The target is the exodeoxyribonuclease 7 small subunit from Eubacteriales.

Target sequence: MPKKKTYEEAIARLEEITGQLEKGGIPLEQSLKLFEEGTKLSAYCYKILNEAQQKVTELSTDDIEKEAAE

Starting minibinder sequence: MSEEEERIIRLLELIDILDPAVERNEEIKEKLFAAILARVPNPEISKEVREMFEDVIERAEKIAEKLEEIKEELERRLRRR

Predicted complex (target, then binder):
């Protein structure tokens, strides 16, 4: 899978996977593969969201974060 | 019109993009979770699937909470001006 998908592209694929699972008629084995792909895409989306949130935090409290280094 | 106000406005624009993305991600996670549970008849496997998703759900809530806090603080700074 290409790893340069935007957040929106990853969400769209997650919607496709979810829709396929909701419709049913997919064998269990294929359903688990779709779920696994969905889980990986979800983790990817959270990484993007977390990185974006951290950037907003840095830009809004730059000096304070440097002093409070974890 | 300070540099600080321009930076705050830019940050609010970023949050404006992120908020709907977080909401949509949460909706899709819940649908994905429910859809796979309908395919897994064994309750113990369903419990493992739930546990796998709890961490993901908790991460989404933390992101949304942090973004809301930052957004409220930035909006307060702008409204006081």
């Amino acid at each position: 899978m290409p790893k340069k998908k935007t957040y929106e592209e990853a969400i769209a694929r997650l919607e496709e996977i979810t829709g396929q699972l909701e419709k049913g008629g997919i064998p269990l084995e294929q359903s688990l593969k779709l779920f696994e792909e969905g889980t990986k895409l979800s983790a990817y989306c959270y990484k993007i969201l977390n990185e974006a949130q951290q950037k907003v935090t840095e830009l809004s409290t730059d000096d304070i974060e440097k002093e409070a280094a974890e | 019109m300070s540099e600080e106000e321009e930076r705050i406005i830019r940050l609010l624009e970023l949050i404006d993009i992120l908020d709907p993305a977080v909401e949509r991600n949460e909706e899709i996670k819940e649908k994905l979770f429910a859809a796979i549970l309908a395919r897994v008849p064994n309750p113990e496997i369903s419990k493992e699937v739930r546990e796998m998703f709890e961490d993901v759900i908790e991460r989404a809530e933390k992101i949304a909470e942090k973004l809301e806090e930052i957004k409220e603080e930035l909006e307060r700074r702008l409204r006081r001006r």

All structures and binding effects described here are predicted by computation, and none has been measured.

Trial 1 makes R39→I in the starting design, the initial reference, and is computed to be unfavorable. The binder's R39, on its first helix, hydrogen-bonds to the backbone of target L21. Isoleucine cannot make that bond, which may matter at this stage, but the variant has no reliable pose to inspect. The reference stands.

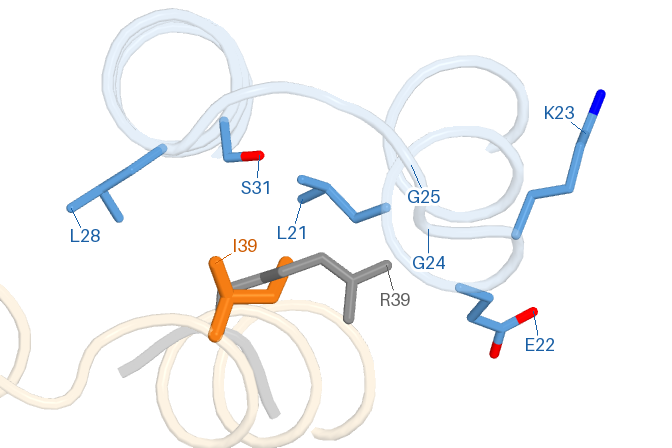
R39→I near target L21, L28 and S31, with the old side chain in gray, the new one in orange and target residues in blue. These views use one predicted model apiece and draw its polar contacts as dashes; a bond that most other predictions lack is treated as absent in the text.

Trial 2, A35→V, is expected to give a weaker binder. The binder's A35 rests against target L21 and E22, where a branched side chain may not have room. This remains a guess, since the variant cannot be placed with confidence. Alanine stays.

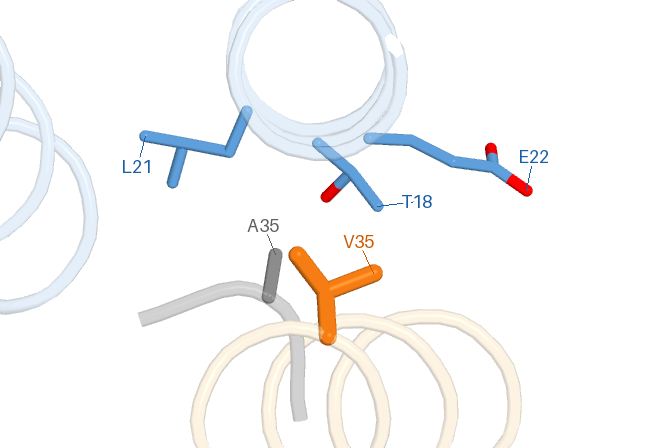
A35→V beside target T18, L21 and E22.

Trial 3 combines L18→F with I36→A and is predicted to be damaging. In the reference, binder L18 lies against target A52, and binder I36 against target S31, L32 and F35. One substitution adds bulk and the other removes nonpolar surface, so either could spoil the fit. No dependable pose emerges, and neither is kept.

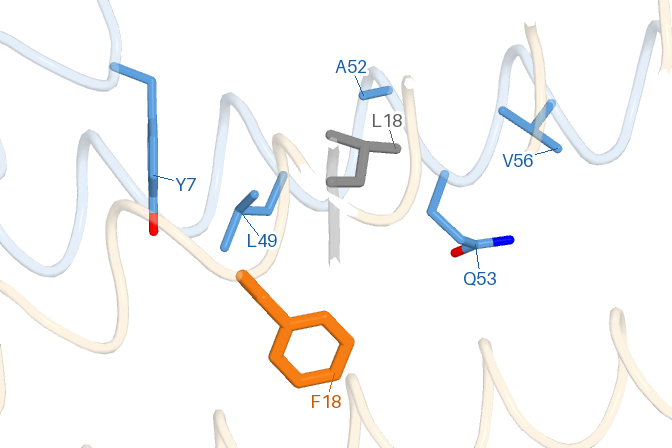
L18→F laid onto the reference pose, near target L49, A52 and V56.

Trial 4 tests R39→M, which is predicted to be deleterious. Methionine is long and flexible like arginine, but it too cannot donate a hydrogen bond to the backbone of target L21. The placement is again uncertain, and the reference keeps R39.

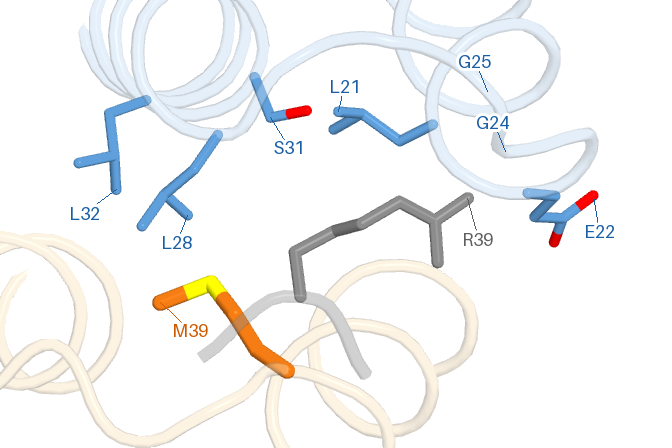
R39→M laid onto the reference pose, near target L21, L28 and S31.

Trial 5 makes I70→Q on the binder's second helix and is computed to be favorable. Isoleucine touches target V56 and T57, while glutamine retains only T57. Elsewhere, binder E26 gains a backbone hydrogen bond to target Y46, binder N25 loses its hydrogen bond to that tyrosine, and binder A21 stops packing against target Y7. A polar side chain may suit the surroundings of a threonine, though these contacts do not clearly explain the gain. The variant becomes the reference.

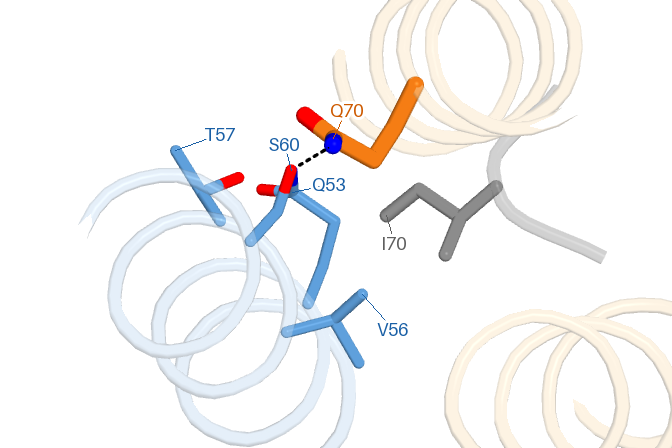
I70→Q near target V56, T57 and S60.

Trial 6 pairs R7→E with K31→L, and the result is expected to be a much weaker binder. The binder's R7 forms a salt bridge with target D63 and a hydrogen bond to the backbone of target L59, whereas binder K31 only grazes target T18 and E22. Putting a negative charge beside D63 is a plausible cause, but the substitutions are not separated and the variant lacks a trustworthy pose. Both are discarded.

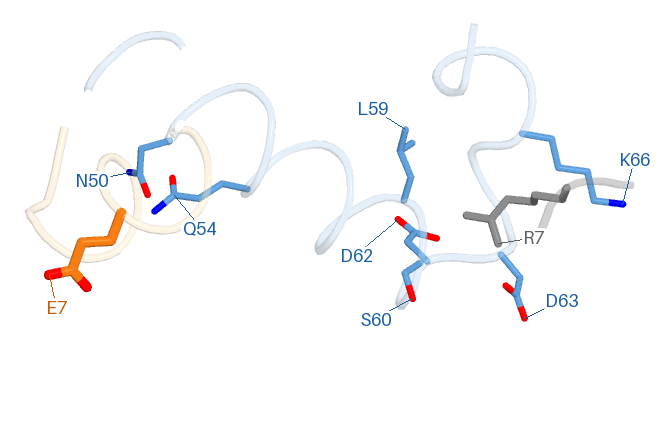
R7→E laid onto the reference pose, near target L59, S60 and D63.

Trial 7 introduces N25→I and K29→M, together predicted to be strongly advantageous. In the reference, binder N25 packs only against target Y46, and binder K29 just brushes target S42 and Y46. The new I25 reaches target I11, L14, S42, C45 and Y46, while M29 settles against target L14 and S42. Nonpolar side chains probably cover this largely hydrophobic surface without the cost of shielding an amide or a charge from water.

The binder's A21 also regains packing with target Y7, its L32 reaches target T18, and its R39 hydrogen-bonds to target S31. Binder E26 loses its bond to target Y46, and binder V49 leaves target F35. The trial cannot divide the credit, and both substitutions enter the reference.

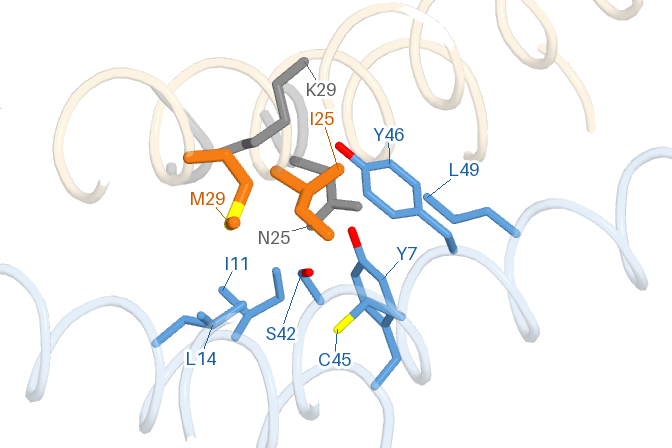
N25→I and K29→M among target I11, L14, S42, C45 and Y46.

Trial 8, I63→V with K66→V, is computed to be highly unfavorable. On the second helix, binder I63 packs against target L49, N50 and Q53, but the shorter valine hardly reaches N50 and Q53. Position 66 touches target Q53 with either side chain. Farther away, binder M29 loses target L14, binder R39 loses its bond to target S31, and binder E4 approaches the like-charged target D63. Thinner packing at 63 may unsettle the interface, although V66 could contribute. The reference is unchanged.

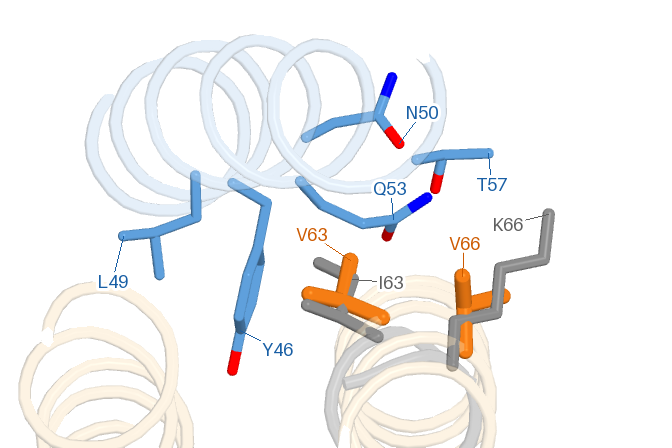
I63→V and K66→V facing target L49, N50 and Q53.

Trial 9 combines L11→K with R39→M and is predicted to be neutral. Binder L11 packs against target V56, L59 and S60, while lysine makes only glancing contact with V56. Binder R39, now hydrogen-bonded to target S31 and the backbone of target I26, gives way to a methionine that simply rests on S31. The lost contacts would suggest a penalty, so they do not explain the result. Perhaps the improved center of the interface makes its ends less critical. Neither substitution is adopted.

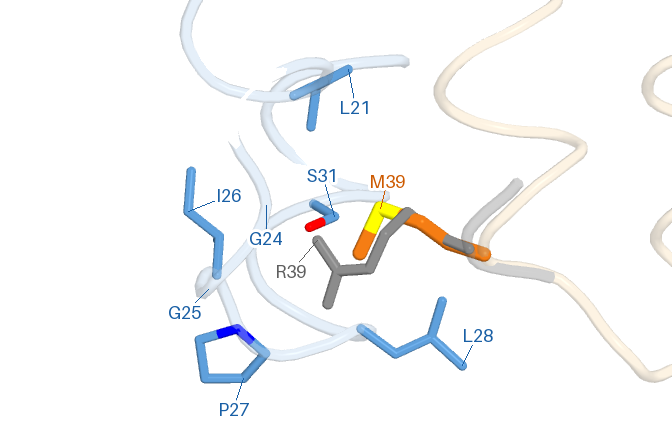
R39→M near target I26, L28 and S31.

Trial 10 makes L32→I, which is predicted to be beneficial. The binder's leucine touches target T18, F35 and G38. Isoleucine keeps T18 and F35, gives up G38, and adds target L14 and I17. The two side chains are equal in size, so the gain likely reflects shape, with branching nearer the backbone fitting this nonpolar patch better. Nearby, binder A21 moves from target Y7 to L49, and binder V22 gains packing and a backbone hydrogen bond with target Y46. I32 is carried into the reference.

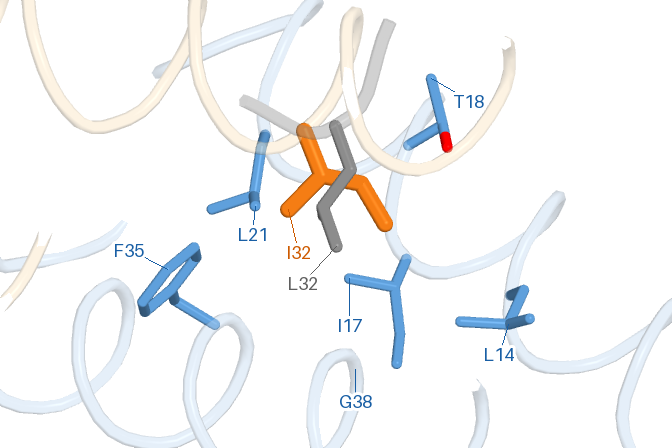
L32→I among target L14, I17, T18, F35 and G38.

Trial 11, K31→R with I36→M, is predicted to be tolerated, with no clear gain. Arginine preserves the lysine's contact with target T18 and adds a salt bridge to target E22. Methionine preserves the isoleucine's contacts with target S31, L32 and F35 and extends to target L21. These additions bring no evident benefit, and the reference stays.

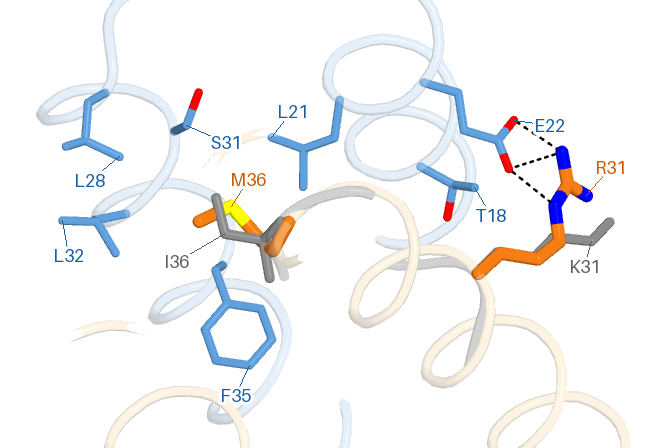
I36→M and K31→R near target T18, L21, E22, S31, L32 and F35.

Trial 12 tests K31→R alone and is computed to make little difference. The contact with target T18 persists, and the salt bridge to target E22 appears again. An ion pair competing with water often yields little net energy, which may be the case here. The binder keeps K31.

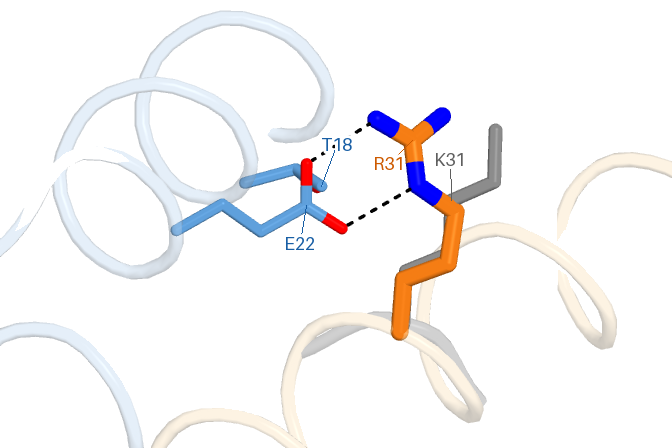
K31→R beside target T18 and E22.

Trial 13 makes L14→V and I36→L, and the variant is expected to bind about as well as the reference. Binder position 14 still touches target V56, and position 36 still meets target S31, L32 and F35. Binder I32 also picks up target L21. Both sites seem to accept a similar nonpolar side chain, but the pair is not retained.

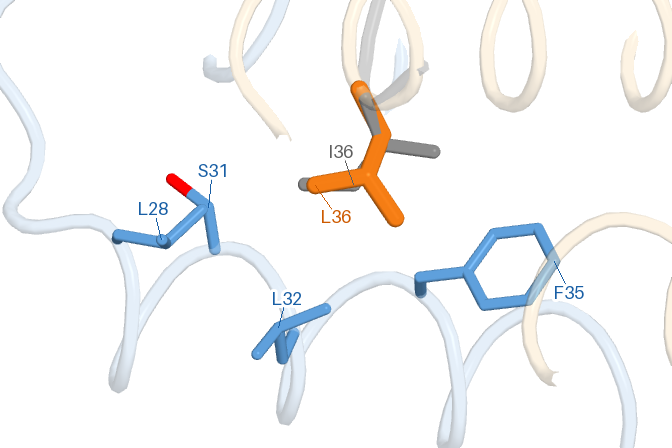
I36→L against target S31, L32 and F35.

Trial 14 applies R39→I to the current reference and is predicted to be neutral. The hydrogen bonds to target S31 and the I26 backbone disappear, leaving isoleucine in faint contact with target L28 and S31. The same substitution is unfavorable in trial 1, which suggests that the binder depends less on this arginine once it fits better elsewhere. R39 remains.

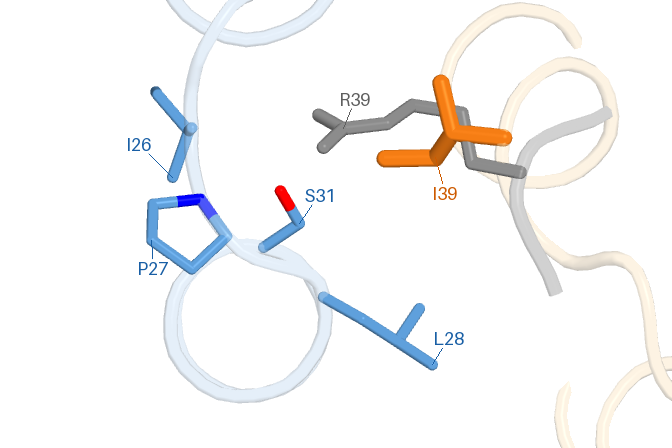
R39→I near target I26, L28 and S31.

Trial 15 joins F33→L to R39→I, and the pair is computed to be neither favorable nor unfavorable. Binder position 33 scarcely meets target F35 with either side chain. I39 again gives up the arginine's hydrogen bonds, this time packing against target L28. Binder P41 also reaches L28, and binder I63 gains target L49. The new packing may offset the lost bonds, or those bonds may matter little. The reference holds.

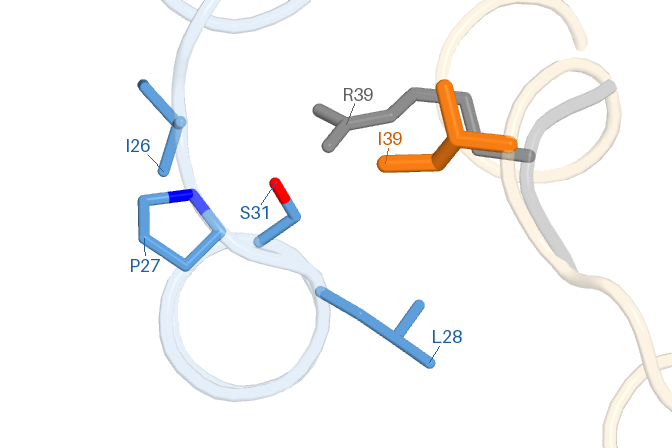
R39→I beside target I26, P27, L28 and S31.

Trial 16 makes I25→N, restoring the starting residue, and is predicted to be severely deleterious. Binder I25 packs against target Y7, I11, S42, C45 and Y46. Asparagine keeps S42 and Y46 and hydrogen-bonds to both the side chain and backbone of S42, but loses the others. Binder V22 also loses its hold on target Y46. The new hydrogen bonds apparently cannot replace the hydrophobic packing. This isolated substitution supports a major role for I25 in trial 7, while leaving the share of M29 unknown. I25 is kept.

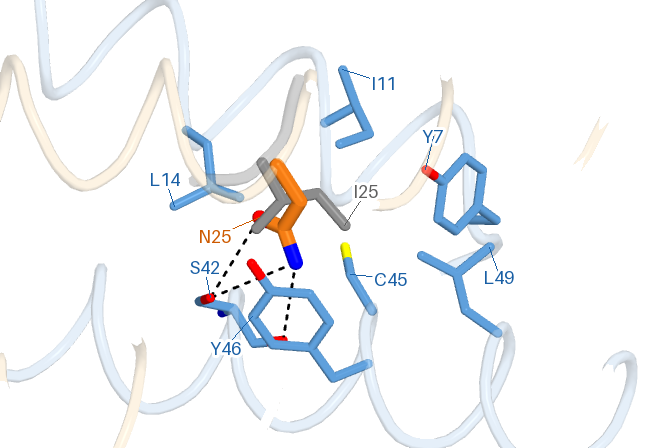
I25→N among target Y7, I11, S42, C45 and Y46.

The best design overall comes from trial 10 and carries N25→I, K29→M, L32→I and I70→Q. It is expected to be a much stronger binder than the starting design, and its interface is modelled with confidence.

Final sequence: MSEEEERIIRLLELIDILDPAVERIEEIMEKIFAAILARVPNPEISKEVREMFEDVIERAEKIAEKLEEQKEELERRLRRR

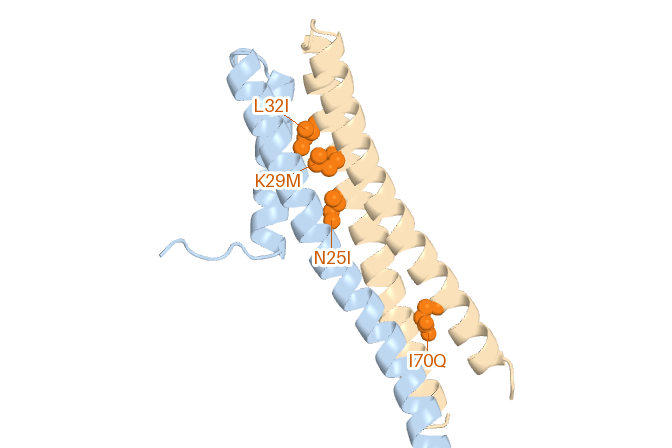
The final complex, with the target in pale blue, the binder in pale orange and the side chains that differ from the start as orange spheres.

Against this target, the predictions chiefly favor well-fitted nonpolar side chains in the middle of the binder's first helix. Isoleucine is preferred over asparagine at 25, facing target Y7, I11, C45 and Y46, and over leucine at 32, facing target L14, I17, T18 and F35. Methionine at 29 lies on target G38, T39 and S42 in the final model, though it is never tested alone. Position 36 accepts isoleucine, leucine or methionine against target L32 and F35, while 35 appears to need a small residue.

On the second helix, the predictions favor glutamine at 70, which in the final model hydrogen-bonds to target S60. Evidence from paired substitutions also supports keeping I63 beside target Y46 and N50, and the positive R7 beside target D63. Binder R39 matters early but becomes replaceable, and a salt bridge from 31 adds no clear predicted affinity. The changes to avoid are asparagine at 25, valine at 35 and, with individual blame unresolved, the pairs R7→E with K31→L, I63→V with K66→V, and L18→F with I36→A.